Student: The target is a PD(D/E)XK endonuclease domain-containing protein from Gammaproteobacteria.

Target sequence: MKNKTDVGRIADLDAILKGSVSEYYVASVIAGYGYEIAIVKGIGFDLLAICPETGKTYRIEVKGASKPAKTPNQKPRLQFHVKNIKAKTTDIVAFHYLPTDDLIFFPACSIRDNQTTVAIEIDTGFKKDPYQSWKECFEVLEGSD

Starting antibody Fv, heavy (HC) and light (LC) chains each numbered sequentially: VH: QVQLQQSGADLVRPGASVKLSCTASGFKFRLRIFHWVKQRPEQGLEWIGRIAPDTGYTKYAPKFQDKATLTADTSSNTAYLQLSSLTSEDTAVYYCGRSMTFDSWGQGTTLTVSS VL: DIVMTQSQKLMSTSVGDRVSITCKASQIDENAVAWYQQKPGQSPKPLIYLATKRHTGVPDRFTGSGSGTDFTLTINNVQSDDLADYFCLQGWDTPRTFGAGTKLELK

Folding the sequences together gives this model.
């Protein structure tokens, strides 16, 4: 029996469900990196990751997109709304493109306080391996200590 | 103290291979990514590639794809740069750097390729 | 590949001056530009990361600014110890690419 929700539902998902799908996907990826992971509700970020080697925790905001913004005569770009992201309450942002599961991680402190969107070009913006981008976030957040 | 200690200067003949080392102390080696950079006076700084020691995963600049091999040994906290088929163009100072921010640099290793 | 262009190879200055060293990226670089200082016979030293943030121990007379494709390292109240080569680096793309450098020297 085909699962109707698996085949065509990305196109039918509105903002209500896209967040949950992206959260579970990103959680599974981070768990595959060897981190303890929890999905969190009502706290202002989406995931909590715990490094097993250090015990440090990381607060992750997940941003999912299902289709590019319409920009005639330009390469397709994903538009992620980041106005709610505050470096005080969030450590890492995950940008997820649901149709392909393309994923990249950015440190939240790289987002300026007045920035409202992050635009990612579909063809080039996900070239970096997600694990590499995850480790680079750690390197920025841990600094030179 | 965060420290990256590189192997000493080396003089090699064309066609040979060499393996340069970068030994880390003062931090958890396997939790960081290591980068290698080539410097020549006329050519400036060139990024060679990076390695994640915990997985061995590497990425290279296209120019160095067939020249350089990066490895790491987590038991000795050491990253390695192997250069093959050496020519006079490989004469340079080579640096290792910690993390994408290069918040720590090794002291550099001078490699001279001379017939 | 992102090309990082430092249009001035050599800049002459005097102690006490304000100097601005520029770096232009061939593509938009979202806050990933870093700056390094290098003196003869020494390894580079980190100054700025994420375009504007100072590394620990860097004097506040060094400031980074810019976004998009145009980035600037500003040195206020230049000291004799600041006479060195200065390089920009884009930090997020692969391959990572350095500017050719700007040498700061006395008039």
């Amino acid at each position: 029996m085909k699962n109707k929700t698996d085949v065509g539902r990305i196109a039918d998902l509105d903002a209500i469900l896209k967040g949950s799908v992206s959260e579970y996907y990103v959680a599974s990826v981070i768990a595959g990196y060897g981190y303890e992971i929890a999905i969190v509700k009502g706290i202002g970020f989406d995931l909590l990751a715990i490094c097993p080697e250090t015990g440090k925790t990381y607060r992750i905001e997940v941003k999912g997109a299902s289709k590019p913004a319409k920009t005639p005569n330009q390469k397709p770009r994903l538009q992620f709304h980041v106005k709610n992201i505050k470096a005080k309450t969030t450590d890492i942002v995950a940008f997820h493109y649901l149709p392909t599961d393309d994923l990249i991680f950015f440190p939240a402190c790289s987002i300026r306080d007045n920035q409202t969107t992050v635009a990612i070009e579909i063809d080039t913006g996900f070239k970096k391996d997600p694990y590499q981008s995850w480790k680079e976030c750690f390197e920025v957040l841990e600094g030179s200590d | 103290q965060v420290q990256l200690q590189q192997s000493g200067a080396d003089l090699v003949r064309p066609g040979a291979s060499v393996k340069l080392s970068c030994t880390a102390s003062g931090f958890k080696f396997r939790l960081r990514i290591f980068h290698w950079v080539k410097q020549r006076p006329e050519q400036g700084l060139e990024w060679i590639g990076r390695i994640a020691p915990d997985t061995g995963y590497t990425k290279y600049a296209p120019k160095f794809q067939d020249k350089a091999t990066l490895t790491a040994d987590t038991s000795s906290n050491t990253a390695y740069l192997q250069l093959s088929s050496l020519t006079s163009e490989d004469t340079a100072v080579y640096y290792c750097g910690r993390s994408m921010t290069f918040d720590s640099w090794g002291q550099g290793t001078t490699l001279t390729v001379s017939s | 590949d992102i090309v990082m262009t430092q249009s001035q190879k050599l800049m002459s200055t005097s102690v006490g001056d304000r100097v601005s060293i520029t770096c232009k990226a061939s593509q938009i670089d979202e806050n990933a530009v870093a700056w390094y200082q290098q003196k003869p016979g020494q390894s580079p030293k980190p100054l700025i990361y994420l375009a504007t943030k100072r590394h620990t121990g860097v004097p506040d007379r060094f400031t980074g600014s810019g976004s998009g494709t145009d980035f600037t390292l500003t040195i206020n109240n230049v000291q004799s110890d600041d006479l060195a080569d200065y390089f920009c680096l884009q930090g997020w793309d692969t391959p990572r690419t350095f500017g050719a450098g700007t040498k700061l020297e006395l008039k």

Tutor: Every structure and effect on binding here comes from computation, not experiment.

Student: HC R98 only grazes target G143 and S144. Could HC R98->Q weaken the interaction?

Tutor: Yes, it likely weakens it greatly, and no reliable pose emerges. Such faint contacts don't explain that; perhaps the arginine supports the shape of CDR-H3.

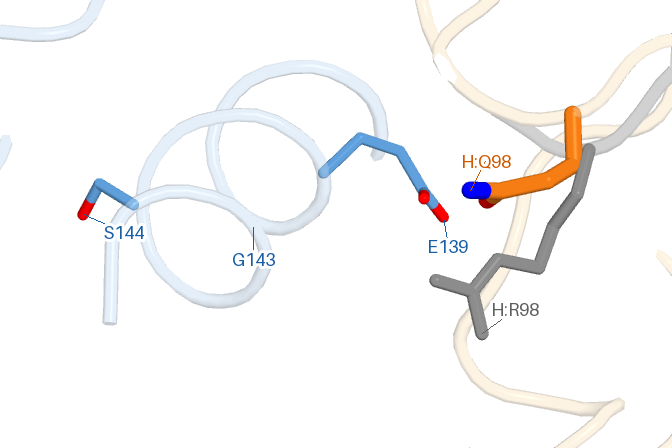
HC R98->Q near target E139, G143 and S144, with the old side chain gray, the new orange and target residues blue. Only one of the repeated predictions is pictured each time, with dashes for its possible hydrogen bonds; only those that persist from model to model count as bonds in the text.

Student: HC S99 rests on target E139, HC M100 packs against E136 and V140 and hydrogen-bonds to E139 through its backbone, and LC K53 touches target C109. How does HC S99->N/HC M100->S/LC K53->R compare with the running best?

Tutor: Its predicted affinity falls far short, with no trustworthy placement. Losing methionine's long, nonpolar side chain is a plausible cause, but this candidate cannot separate the mutations.

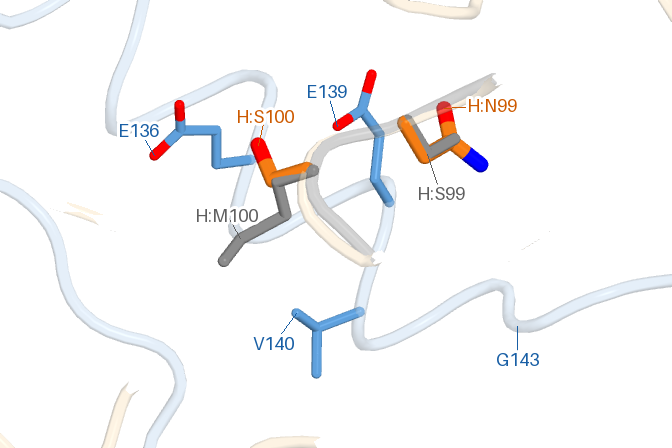
HC S99->N/HC M100->S overlaid on the earlier pose, with target E136, E139, V140 and G143.

Student: HC I33 lies against target K135 and E139, with a backbone hydrogen bond to E139. Does HC I33->A weaken the interaction?

Tutor: Yes, the prediction is much weaker, and the pose becomes uncertain. Alanine may offer this charged helix too little, having neither reach nor a polar group.

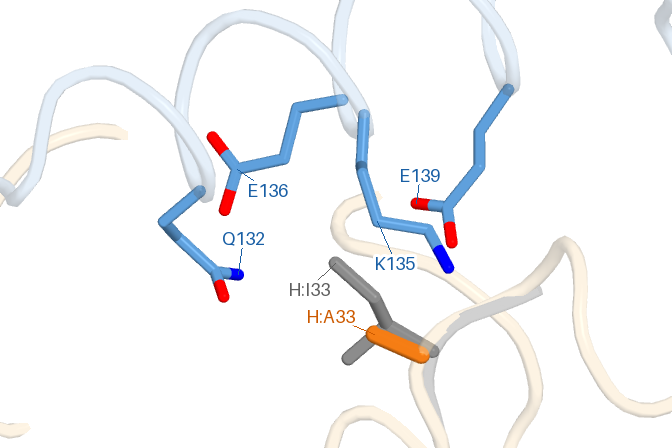
HC I33->A overlaid on the earlier pose, with target Q132, K135, E136 and E139.

Student: HC T101 brushes target V140, LC E30 has no stable contact, and LC K53 touches target C109. Does HC T101->L/LC E30->Y/LC K53->R improve binding?

Tutor: Yes, in the model, so this becomes the running best. LC Y30 packs against target F106, I120 and G125 and hydrogen-bonds to the E121 backbone. LC R53 adds a bond to the target C109 backbone, while HC L101 makes no lasting contact. LC W92 shifts from target P107 to I104 and F106, and LC R96 gains a salt bridge to target E136, though HC R30 loses its bond to target K135. An aromatic ring covering a hydrophobic patch is an attractive explanation, but no mutation is isolated.

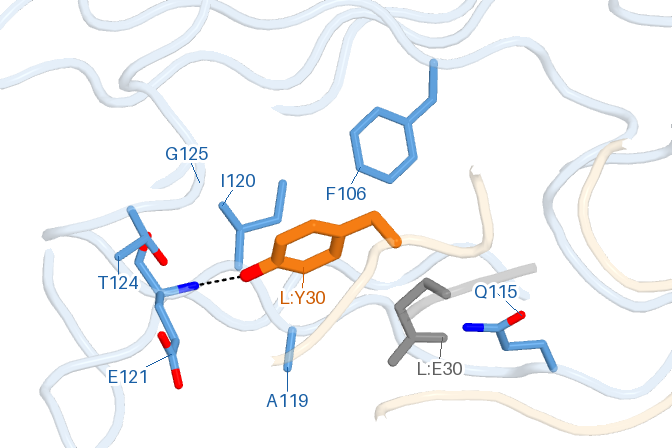
LC E30->Y among target F106, I120, E121, G125 and their neighbors.

Student: In that design, HC I33 packs on target E139 and keeps its backbone bond. Could HC I33->D weaken the interaction?

Tutor: Unlikely; it should strengthen it greatly, and it joins the running best. HC D33 forms a salt bridge with target K135 and a hydrogen bond with Q132, which HC R50 releases. The backbone bond survives, and HC M100 gains packing on target V140. Pairing with the lysine and glutamine apparently outweighs the like charge of nearby target E139.

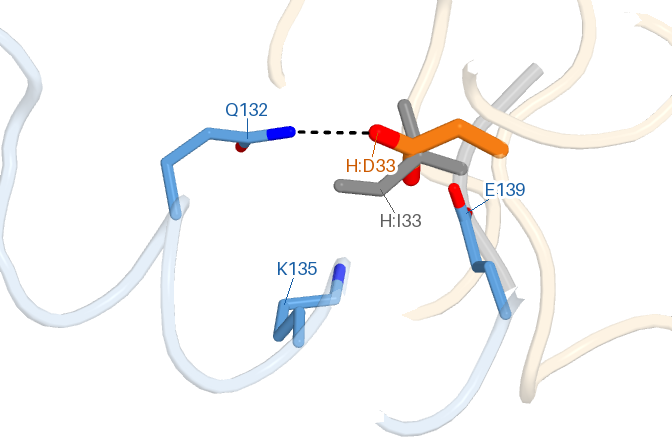
HC I33->D beside target Q132, K135 and E139.

Student: HC S99 sits against target E139. How does HC S99->N alone compare with the running best?

Tutor: It falls short in predicted affinity. HC N99 still touches target E139, but HC R32 loses its packing there, HC D33 its backbone bond, and HC M100 its contact with target V140. New hydrogen bonds from HC R50 and R98 don't appear to compensate. The larger side chain may nudge its neighbors out of place.

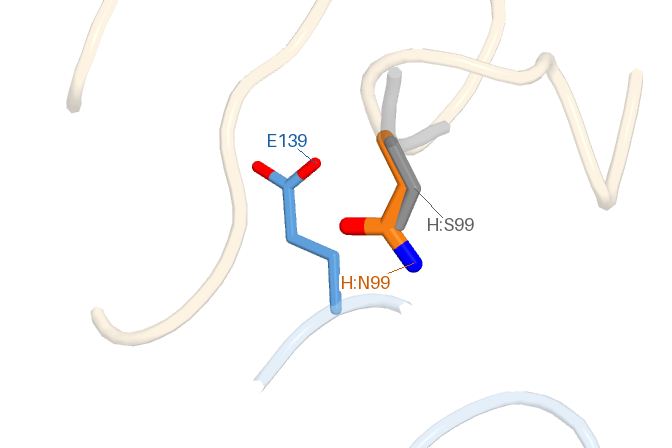
HC S99->N beside target E139.

Student: HC A52 grazes target K135, HC F102 has no steady contact, and LC D93 skims target K127. Does HC A52->S/HC F102->L/LC D93->V weaken the interaction?

Tutor: No, the modelled interaction is essentially unaffected, and the running best stays. HC S52 hydrogen-bonds to target K135 and HC K28 reaches target D145, while HC L102 and LC V93 hold no contact. Another partner may add little to a lysine already paired with HC D33 and D54.

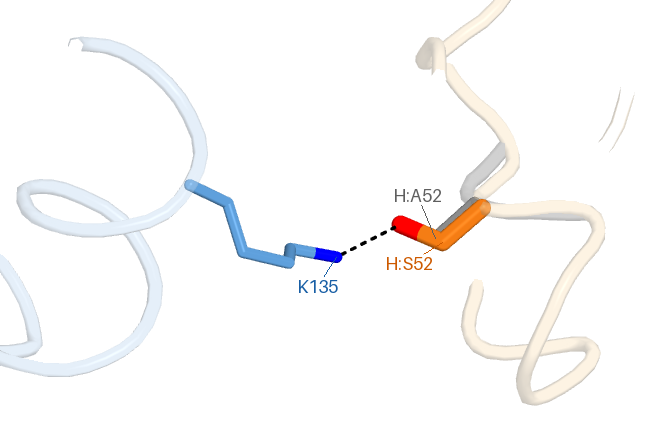
HC A52->S beside target K135.

Student: HC L31 lightly touches target E53, T54 and D145, HC D54 forms a salt bridge with target K135, and LC D93 skims target K127. Does HC L31->D/HC D54->S/LC D93->E improve binding?

Tutor: No, it is predicted to make binding worse. None of the new residues holds a contact. The lost salt bridge is one suspect, and placing an acid near target E53 and D145 is another.

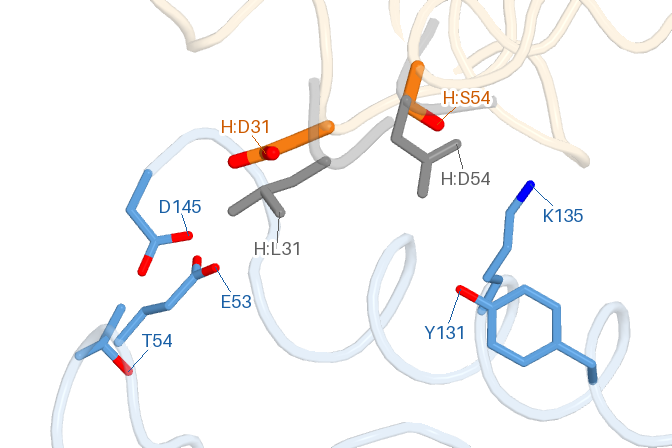
HC L31->D/HC D54->S with target E53, T54, Y131, K135 and D145.

Student: HC L31 and A52 make only those light contacts, while LC W92 packs on target I104, F106 and K128 and bonds to K128 through its backbone. Could HC L31->M/HC A52->R/LC W92->Y weaken the interaction?

Tutor: Yes, it likely weakens it severely, leaving no dependable pose. Tyrosine may cover less of the hydrophobic patch, and arginine could crowd or repel target K135, but their effects can't be told apart.

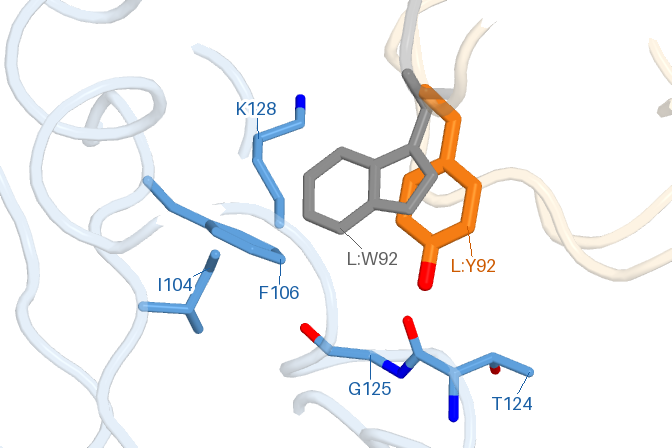
LC W92->Y overlaid on the earlier pose, with target I104, F106, T124, G125 and K128.

Student: HC F27 grazes target D145, LC L50 nestles against target P107, C109, S110 and V140, and LC G91 skims target K128. How does HC F27->P/LC L50->F/LC G91->P compare with the running best?

Tutor: Its computed affinity is far lower. LC F50 keeps the same partners, and neither proline holds a contact. HC R32 loses its bond to the target E139 backbone, though HC K28 gains a salt bridge to target E142 and HC L101 reaches V140. The contacts hardly explain so large a drop; the prolines may distort their loops, or the ring may fit poorly.

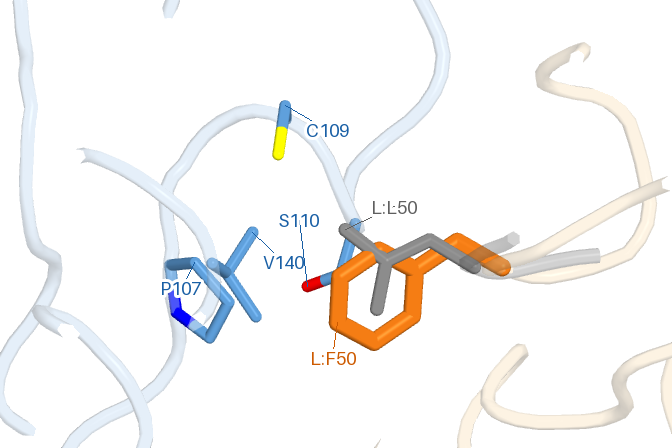
LC L50->F against target P107, C109, S110 and V140.

Student: LC R53 packs on target C109. Does LC R53->V weaken the interaction?

Tutor: Yes, it is expected to. Valine scarcely reaches target C109, and a new bond from HC R32 to the target G143 backbone doesn't make up the difference. Length probably matters, since both lysine and arginine span this gap.

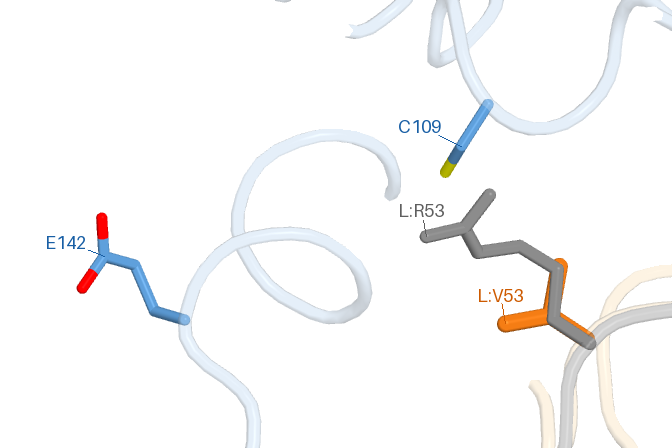
LC R53->V near target C109 and E142.

Student: Returning to LC L50, set against target P107, C109, S110 and V140, does LC L50->K improve binding?

Tutor: No, predicted binding is much worse, with no convincing pose. Burying a charge in this largely nonpolar site is probably costly.

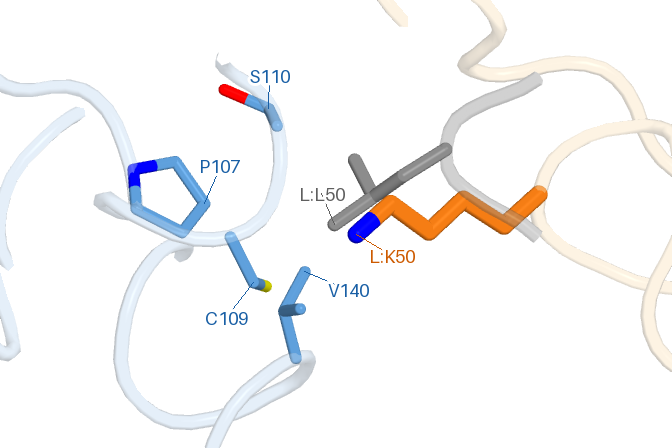
LC L50->K with target P107, C109, S110 and V140.

Student: LC G91 only skims target K128. Could LC G91->L weaken the interaction?

Tutor: Yes, it likely weakens it sharply. The leucine finds no stable target contact. HC R32 loses its packing and hydrogen bond at target E139, and HC L101 replaces M100 on target V140. Adding bulk at this glycine may disturb the neighboring heavy-chain loops, which would also fit the proline candidate.

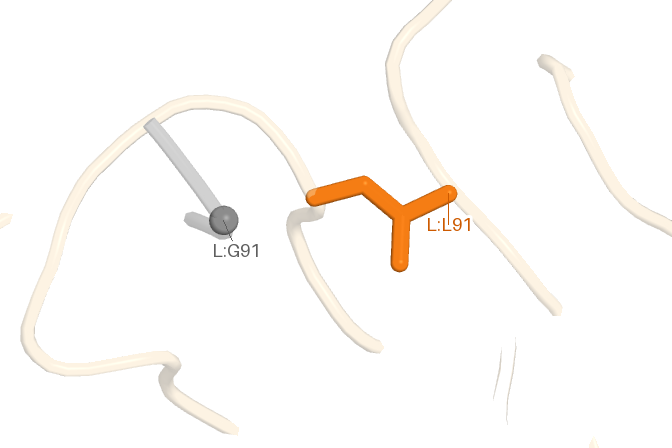
LC G91->L, with no target residue close enough to draw.

Student: HC L31 grazes target E53, T54 and D145. HC R32 packs on target E139, bonds to its backbone and pairs with D145, while HC D33 engages target Q132, K135 and E139. How does HC L31->E/HC R32->S/HC D33->T compare with the running best?

Tutor: It falls far short in the prediction. HC E31 and S32 make no lasting contacts, and HC M100 leaves target V140. HC T33 packs on and hydrogen-bonds to target E139 but lets go of Q132 and K135, while LC T52 picks up target R112. Losing both salt bridges plausibly drives the drop, though their shares are unknown.

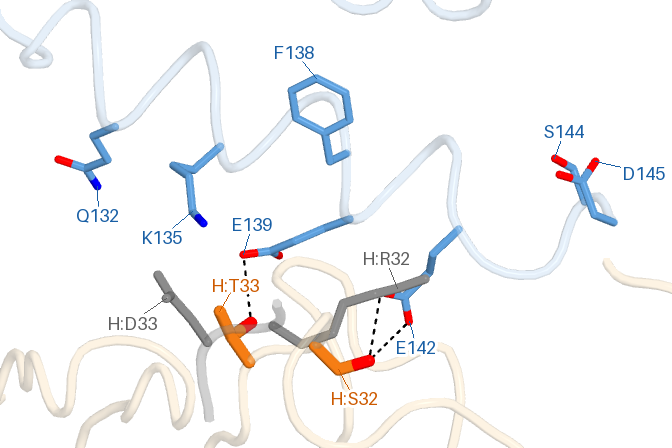
HC R32->S/HC D33->T with target Q132, K135, E139, D145 and their neighbors.

Student: Which design is best overall, and what does this target want?

Tutor: The best carries HC I33->D/HC T101->L/LC E30->Y/LC K53->R. It has a confidently modelled interface and is predicted to bind far better than the start.

Its sequence: VH: QVQLQQSGADLVRPGASVKLSCTASGFKFRLRDFHWVKQRPEQGLEWIGRIAPDTGYTKYAPKFQDKATLTADTSSNTAYLQLSSLTSEDTAVYYCGRSMLFDSWGQGTTLTVSS VL: DIVMTQSQKLMSTSVGDRVSITCKASQIDYNAVAWYQQKPGQSPKPLIYLATRRHTGVPDRFTGSGSGTDFTLTINNVQSDDLADYFCLQGWDTPRTFGAGTKLELK

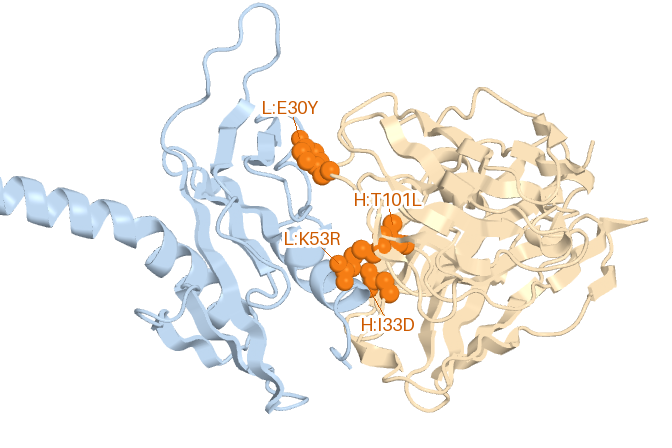
The whole final complex, with the target pale blue, the binder pale orange and side chains that differ from the start as orange spheres.

Tutor: On the heavy chain, the predictions favor matching the target's charged helix and tail: aspartates at HC 33 and 54 for target K135, arginine at HC 32 for target E139 and D145, a small serine at HC 99, and methionine at HC 100 against target E136 and V140.

On the light chain, they favor aromatic LC Y30 and W92 over the patch around target F106, nonpolar LC L50 beside target P107 and V140, a long side chain at LC 53 reaching target C109, and LC R96 opposite target E136. Support for HC 32, 54 and 100 and LC 30, 92 and 96 rests on contacts or combined mutations, so it is less certain.

They disfavor alanine at HC 33, lysine at LC 50, valine at LC 53, and added bulk at HC 99 or LC 91. They also favor keeping HC R98, which, like LC G91, seems to matter despite scarcely meeting the target.